# Side-chain replacements in a nanobody against PTS sugar transporter subunit IIB

The target was PTS sugar transporter subunit IIB from *Intestinibaculum porci*.

Target sequence: MIKIMLCCGAGMSSSLLVTKMQQAASDMNEDVEIWANPISEVVEHPEVDVILLGPQIQYAQKSTQKIVGKDIPVINIDFRSYGRMDGASVLKAALKAYRTIHE

Starting nanobody, numbered sequentially like the target: QVQLQESGGGLVQAGDSLRLSCTTSGSDIADYDMGWFRQAPGEEREFGASIDSDGDTDYADSVKGRFTISRDNAKNTVYLQMNSLKAEDTAVYYCAAQDEEGEDPGNMTSYWGQGTQVTVSS

Here is the predicted structure of the unmutated complex.
Amino acid sequence: MIKIMLCCGAGMSSSLLVTKMQQAASDMNEDVEIWANPISEVVEHPEVDVILLGPQIQYAQKSTQKIVGKDIPVINIDFRSYGRMDGASVLKAALKAYRTIHE
Amino acid sequence: QVQLQESGGGLVQAGDSLRLSCTTSGSDIADYDMGWFRQAPGEEREFGASIDSDGDTDYADSVKGRFTISRDNAKNTVYLQMNSLKAEDTAVYYCAAQDEEGEDPGNMTSYWGQGTQVTVSS
Repeated sequence: MIKIMLCCGAGMSSSLLVTKMQQAASDMNEDVEIWANPISEVVEHPEVDVILLGPQIQYAQKSTQKIVGKDIPVINIDFRSYGRMDGASVLKAALKAYRTIHE
Repeated sequence: QVQLQESGGGLVQAGDSLRLSCTTSGSDIADYDMGWFRQAPGEEREFGASIDSDGDTDYADSVKGRFTISRDNAKNTVYLQMNSLKAEDTAVYYCAAQDEEGEDPGNMTSYWGQGTQVTVSS
């Protein structure tokens, strides 16, 4: 089970994108756990396999990557997928980032 | 390395129009996705609009129908035309670019401008 944490700004957009990603994971038969947290809580989740940054906080990508280390990819969500709430494209990006490092 | 500089911000009255410009240097924007984000006082930075390298656009619901993003690749410039401005549009507006060369999603690089203030008085 690949554990994916989404960090972005305010509530409703995060919840919708998580839901869209969960739907895509079910359709793709991917064994994932997907949730959202404020970026300030990143150190409280050492179990995470991939961190996704919404556009609102992508300025923090480099500092977050240093905090969690190189075994946990911290990736920026592309503007187009975010604007369209394209959960499938976001999930595929997260899985690719994980598998590139671990496979 | 891409450098972004916003301009065109200012103080306007509700109902007015304003056009923001974002000029890039260091790279040709033809292969970049471009976007405008905004940050109101006490709030987090929010998505406003995006335009990809093919010219396809997306907008936040709060600005749809009032704002138009466009690009002029020959001038390395992206524009945000803001019509029918409201007090809630008051924010610092940020230009952003994302590199589309993403064979690897984890390697996508985002670049940000310094922001330009837009203030809409009621």

All structures and binding outcomes described here were predicted, and none was measured.

## 1. S50V, Q98I and S110Q

With S50V, Q98I and S110Q, the modelled interaction became much weaker than in the parent, the best design so far and here the starting nanobody. No reliable pose emerged. In CDR3, Gln98 had hydrogen-bonded to target Gln58 and the backbone of Ile77 and Phe79. Isoleucine cannot make these bonds, a plausible cause, although the other replacements may have contributed.

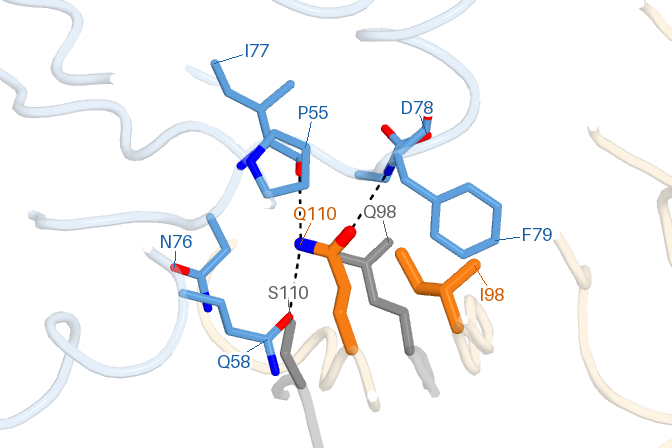
S110Q and Q98I near target Gln58 and Phe79, with old side chains gray, new ones orange and target residues blue. Throughout, dashed lines are the polar contacts of just the one model drawn; the text follows the consensus of the predictions, so the two can differ.

## 2. S50Y, A97L and Q98M

Combining S50Y, A97L and Q98M also left the modelled interaction far weaker, with the pose uncertain. Binder Ser50 and Ala97 had only grazed target Phe79. Larger side chains may have crowded that ring, while methionine lacked the bonding amide of Gln98.

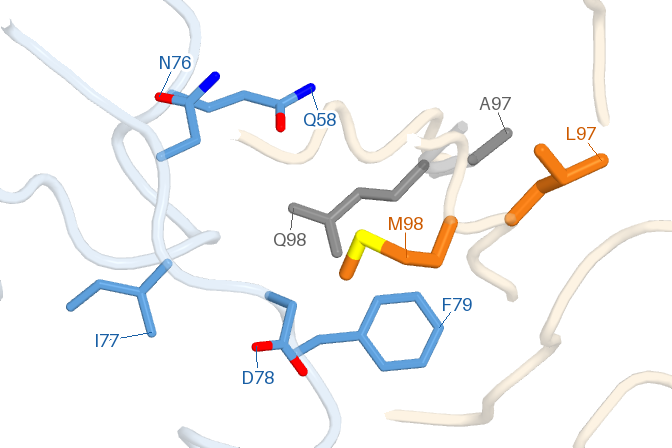
Q98M and A97L with target Gln58, Asp78 and Phe79.

## 3. G35R, D56N and S110N

A much weaker modelled interaction followed G35R, D56N and S110N, again without a dependable pose. Binder Gly35 had lain at the edge of target Phe79, where a long, charged arginine may not fit. Its effect could not be separated from the other replacements.

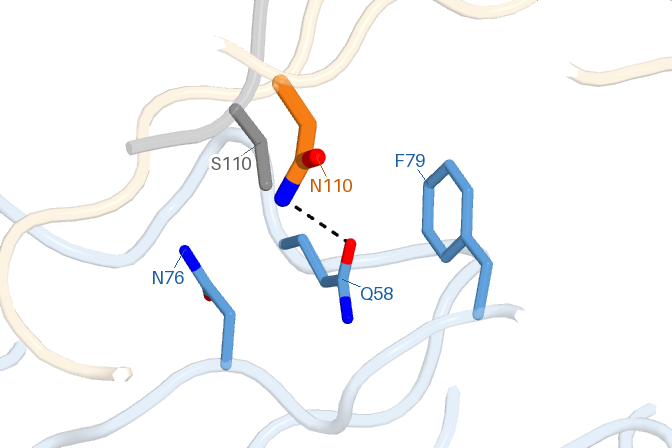
S110N with target Gln58, Asn76 and Phe79.

## 4. Q98D

Q98D alone weakened the modelled interaction. Aspartate still lay against target Asp78 and Phe79 and bonded to the Phe79 backbone, but the bonds to Gln58 and Ile77 disappeared. It also brought a negative charge close to Asp78, suggesting that this site suited a longer, neutral amide.

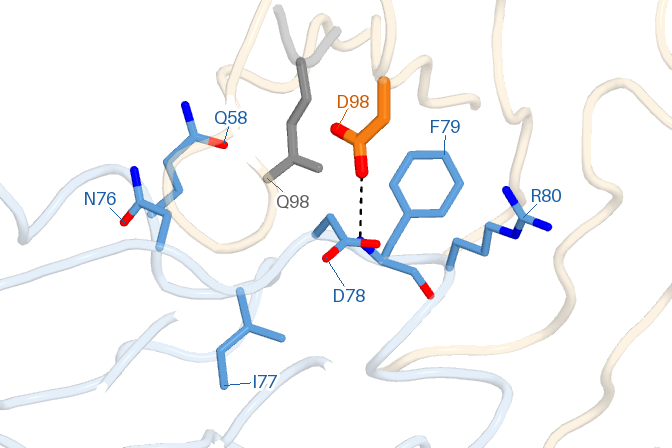
Q98D with target Gln58, Ile77, Asp78 and Phe79.

## 5. P105A

The modelled interaction was essentially unchanged by P105A, and the parent was kept. In CDR3, proline had rested against target Ile75 and Lys96, whereas alanine merely brushed Ala97. Binder Trp112 gained contact with target Gln56. The proline contacts therefore seemed dispensable in this parent.

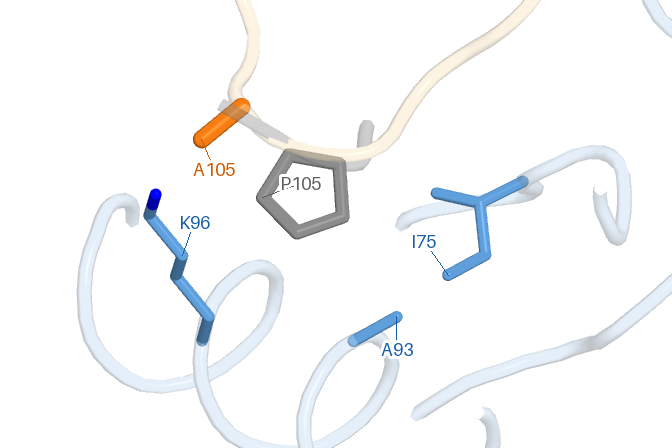
P105A with target Ile75, Ala93 and Lys96.

## 6. D58K, D104L and G106T

D58K, D104L and G106T together weakened the modelled interaction. In CDR2, lysine turned a salt bridge with target Arg84 into a meeting of like charges. Binder Leu104 reached target Ile75, and Thr106 reached Ala93 and Lys96, but Gln98 lost its bonds to target Gln58 and Ile77. Repulsion and lost bonds probably outweighed the new contacts.

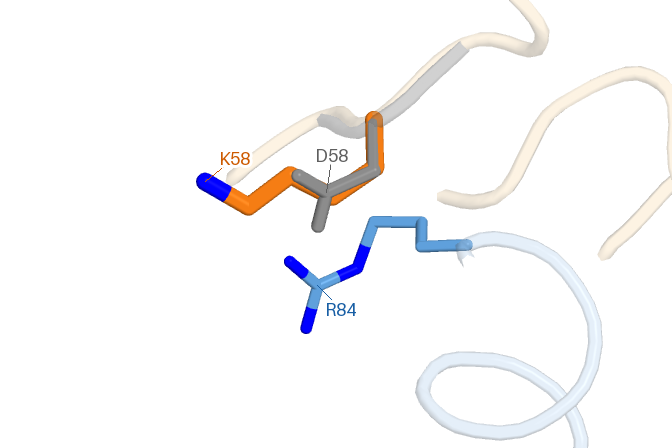
D58K beside target Arg84, with the old binder superimposed on the new pose.

## 7. D58Y, E100R and S110T

With D58Y, E100R and S110T, the modelled interaction grew stronger, and this design became the parent. Binder Tyr58 gave up the salt bridge but lay against target Gly83 and Arg84 and hydrogen-bonded to the latter, while binder Asp56 took over the charge pairing.

Thr110 preserved the serine's bond to target Gln58 and added contact with Phe79. Binder Arg100, unlike the glutamate, touched target Arg80, despite their like charges. Broader surface contact may explain the gain, but no replacement was tested alone.

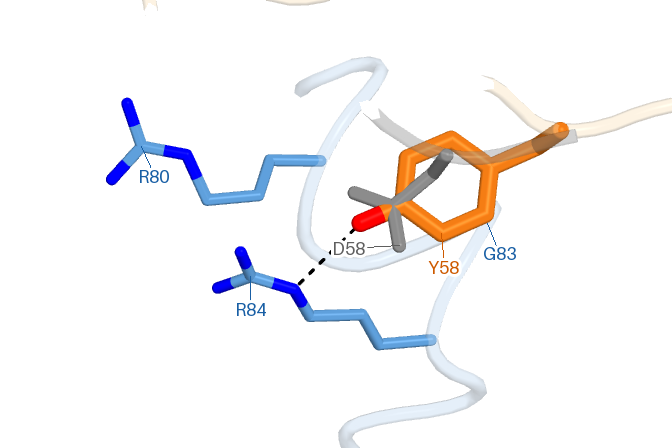
D58Y with target Arg80, Gly83 and Arg84.

## 8. A97V, D104S and T110D

The modelled interaction weakened under A97V, D104S and T110D, and the pose shifted. Binder Ser104 lost the aspartate's salt bridge to target Lys96, and Asp110 kept neither of the threonine's contacts with target Gln58 and Phe79. A new bond from the Val97 backbone to target Gln58 apparently did not compensate.

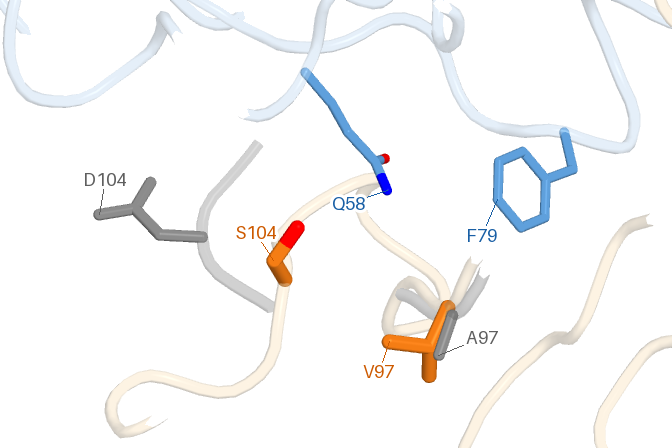
D104S and A97V with target Gln58 and Phe79, the old binder superimposed on the new pose.

## 9. D56Y, G106W and T110P

Introducing D56Y, G106W and T110P gave a weaker modelled interaction. Binder Trp106 spread across target Ile75, Ala97 and Thr100, far beyond the reach of glycine. However, Tyr56 abandoned the salt bridge to target Arg84, Pro110 lost the bond to target Gln58, and binder Gln98 and Asp104 also lost polar contacts. Added hydrophobic surface seemed a poor exchange for these.

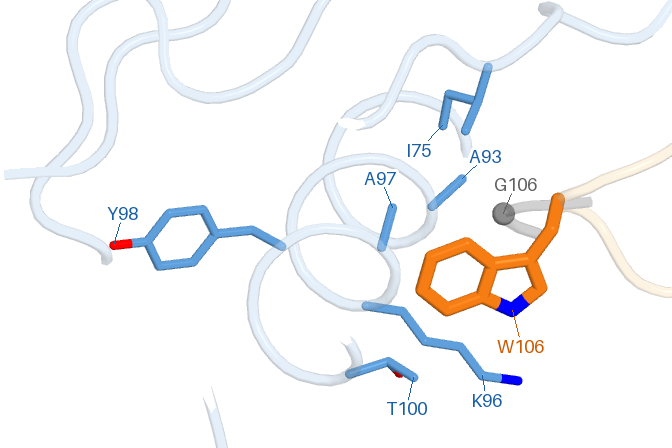
G106W with target Ile75, Ala97 and Thr100.

## 10. G35R, D52E and A96D

G35R, D52E and A96D made the modelled interaction far weaker, and no pose could be trusted. Binder Gly35 and Ala96 had bordered target Phe79, an unpromising neighbour for new charges. Lengthening Asp52 may also have disturbed its salt bridges to target Arg80 and Arg84.

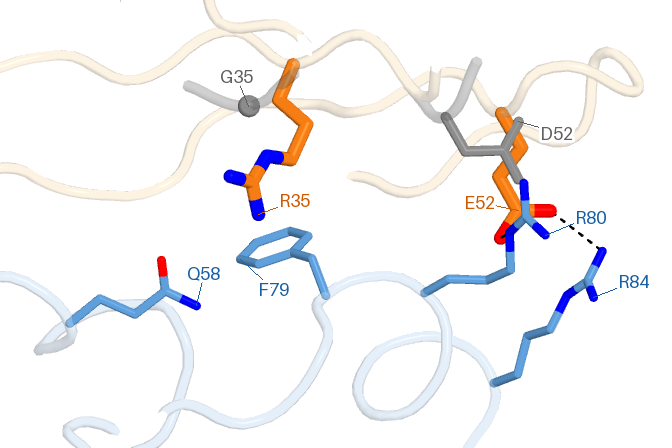
D52E and G35R with target Phe79, Arg80 and Arg84.

## 11. M108V

M108V strengthened the modelled interaction and was carried forward. Like methionine, this CDR3 valine touched target Asp78 and bonded through its backbone to Asn76, but it also nestled against Asn76. A short, branched side chain may fit this strand more closely and lose less freedom on binding.

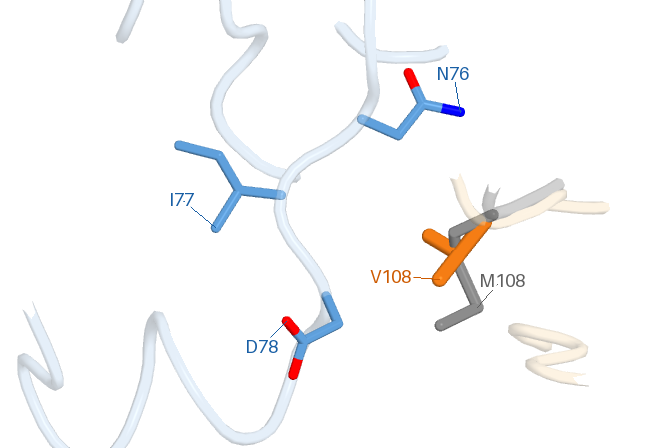
M108V with target Asn76, Ile77 and Asp78.

## 12. G102P

After G102P, the modelled interaction was weaker. Neither residue made lasting contact with the target, so the contacts offered no explanation. Proline may have restricted a CDR3 backbone shape that glycine allowed.

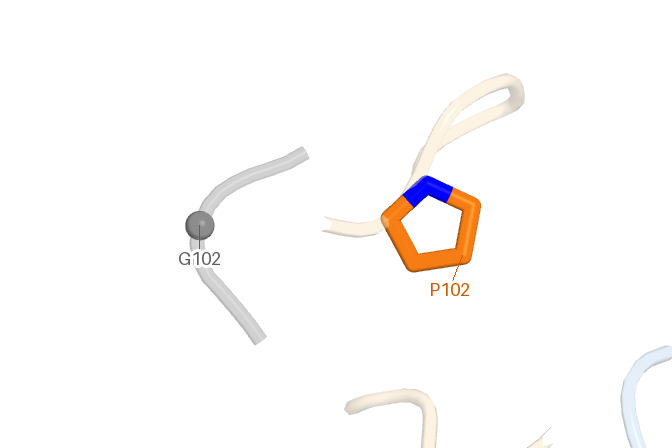
G102P, with the old binder superimposed on the new pose and no target residue close enough to draw.

## 13. P105E

P105E likewise weakened the modelled interaction. Proline had touched target Lys96 and Thr100, whereas glutamate only skimmed Ala97 and formed no salt bridge with Lys96. Binder Ser53 also lost its bond to target Arg80. Since alanine had been tolerated earlier, glutamate's charge or length may have mattered more than the missing ring.

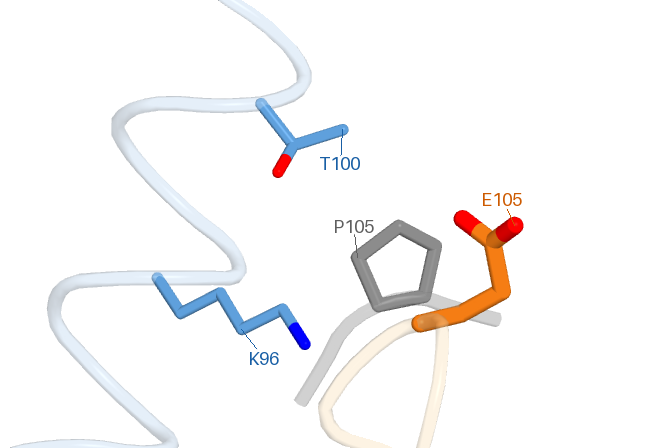
P105E with target Lys96 and Thr100.

## 14. S53T

The CDR2 replacement S53T produced a weaker modelled interaction. Both serine and threonine hydrogen-bonded to target Arg80, so the contacts did not account for the difference.

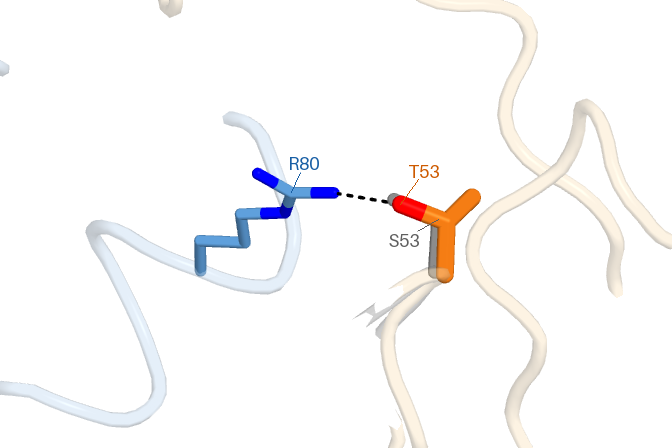
S53T beside target Arg80.

## 15. D28S, D33N and T57A

With D28S, D33N and T57A, the modelled interaction weakened sharply. Binder positions 28 and 57 had no steady target contact before or after. In CDR1, Asn33 still touched target Phe79 but lost the aspartate's contact and salt bridge with Arg80. Binder Ser53 also released Arg80, and Val108 lost side-chain contact with target Asn76 and Asp78. This wider loosening may explain the decline better than any single bond.

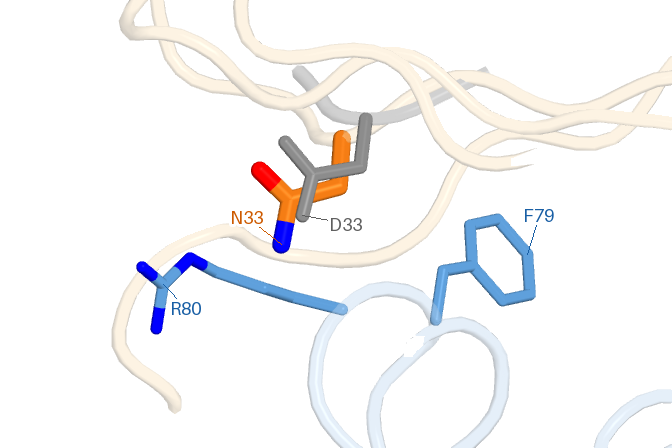
D33N with target Phe79 and Arg80.

## 16. Q98L, P105Q and G106I

Q98L, P105Q and G106I left the modelled interaction weaker. Binder Leu98 retained contact with target Asp78 and Phe79 but none of the glutamine's hydrogen bonds. Gln105 lost the proline's contacts, while Ile106 gained target Ile75 and Ala97. As with aspartate at binder position 98, the result suggested that filling the space was insufficient.

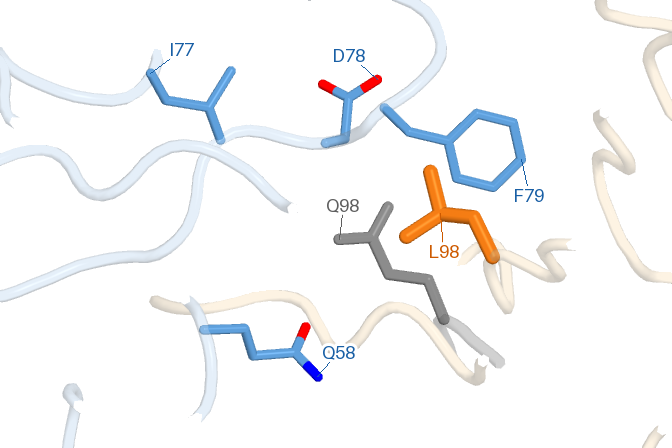
Q98L with target Gln58, Ile77, Asp78 and Phe79.

## 17. D28T, I29F and P105N

The modelled interaction became stronger with D28T, I29F and P105N, which passed into the new parent. Binder Asn105 kept contact with target Thr100 and formed a backbone-to-backbone hydrogen bond with Ala97, while the Asp104 backbone bonded to target Lys96. Removing proline frees a backbone NH, which may have helped, although other residues here had brought no gain.

The CDR1 positions 28 and 29 stayed clear of the target but could have acted indirectly. The gain came despite binder Asp33 losing its salt bridge, and Ser53 its hydrogen bond, to target Arg80.

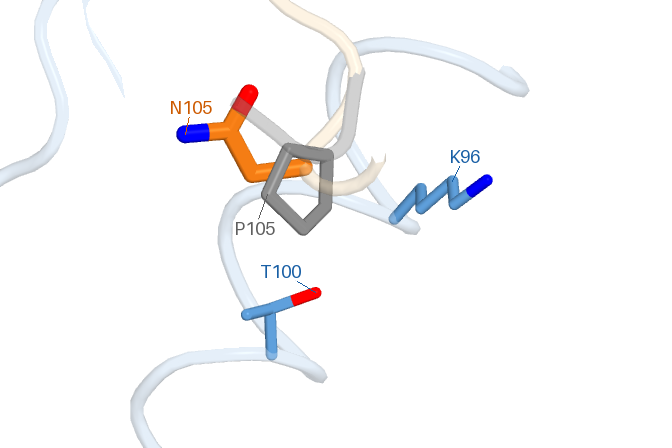
P105N with target Lys96 and Thr100.

## 18. S53T

Repeated in this parent, S53T left the modelled interaction about the same and was not retained. Threonine bonded to target Arg80, which serine no longer reached, yet that bond brought no evident benefit.

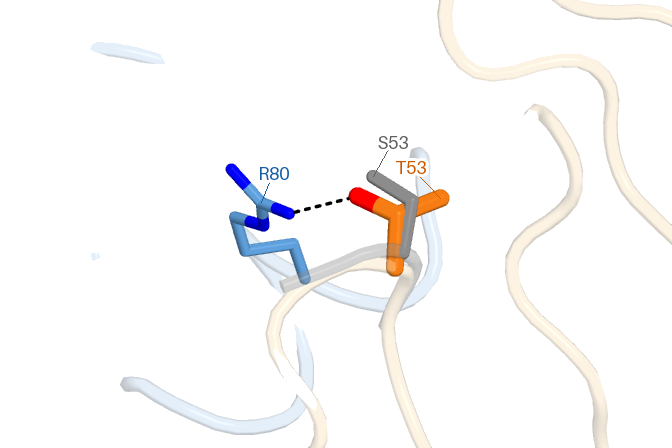
S53T next to target Arg80.

## The final design and what the predictions favor

The best design came from round 17 and carried D28T, I29F, D58Y, E100R, P105N, M108V and S110T. Its modelled interaction was far stronger than at the start, and its interface was confidently predicted.

Final sequence: QVQLQESGGGLVQAGDSLRLSCTTSGSTFADYDMGWFRQAPGEEREFGASIDSDGDTYYADSVKGRFTISRDNAKNTVYLQMNSLKAEDTAVYYCAAQDREGEDNGNVTTYWGQGTQVTVSS

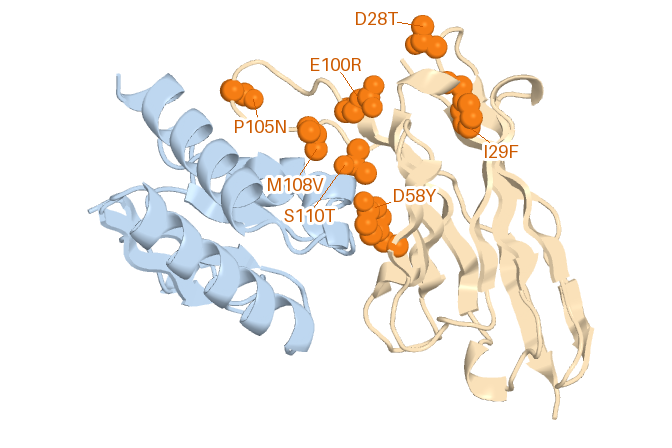
The final complex, with the target pale blue, the binder pale orange and side chains differing from the start as orange spheres.

The predictions favored an interface centred on target Phe79, surrounded by binder Asp33, Phe37, Ala96, Gln98 and Thr110. Glutamine at binder position 98 supplied hydrogen bonds to target Gln58 and the Ile77 and Phe79 backbone, and every design replacing it fared worse. A small hydroxyl side chain suited position 110, and compact valine suited 108, beside target Asn76 and Asp78.

Target Arg80 and Arg84 were met by aspartates at binder positions 52, 54 and 56, with Tyr58 covering Gly83 and Arg84. Binder Asp104 and Asn105 held the target helix at Lys96 and Ala97 through backbone bonds.

The predictions argued against aspartate at binder position 98, proline at 102, glutamate at 105 and threonine at 53. Less certainly, because they came in combinations, they also disfavored new bulk or charge at binder positions 35, 50, 96 and 97 around target Phe79, lysine facing Arg84, and hydrophobic contact gained at the expense of established polar bonds.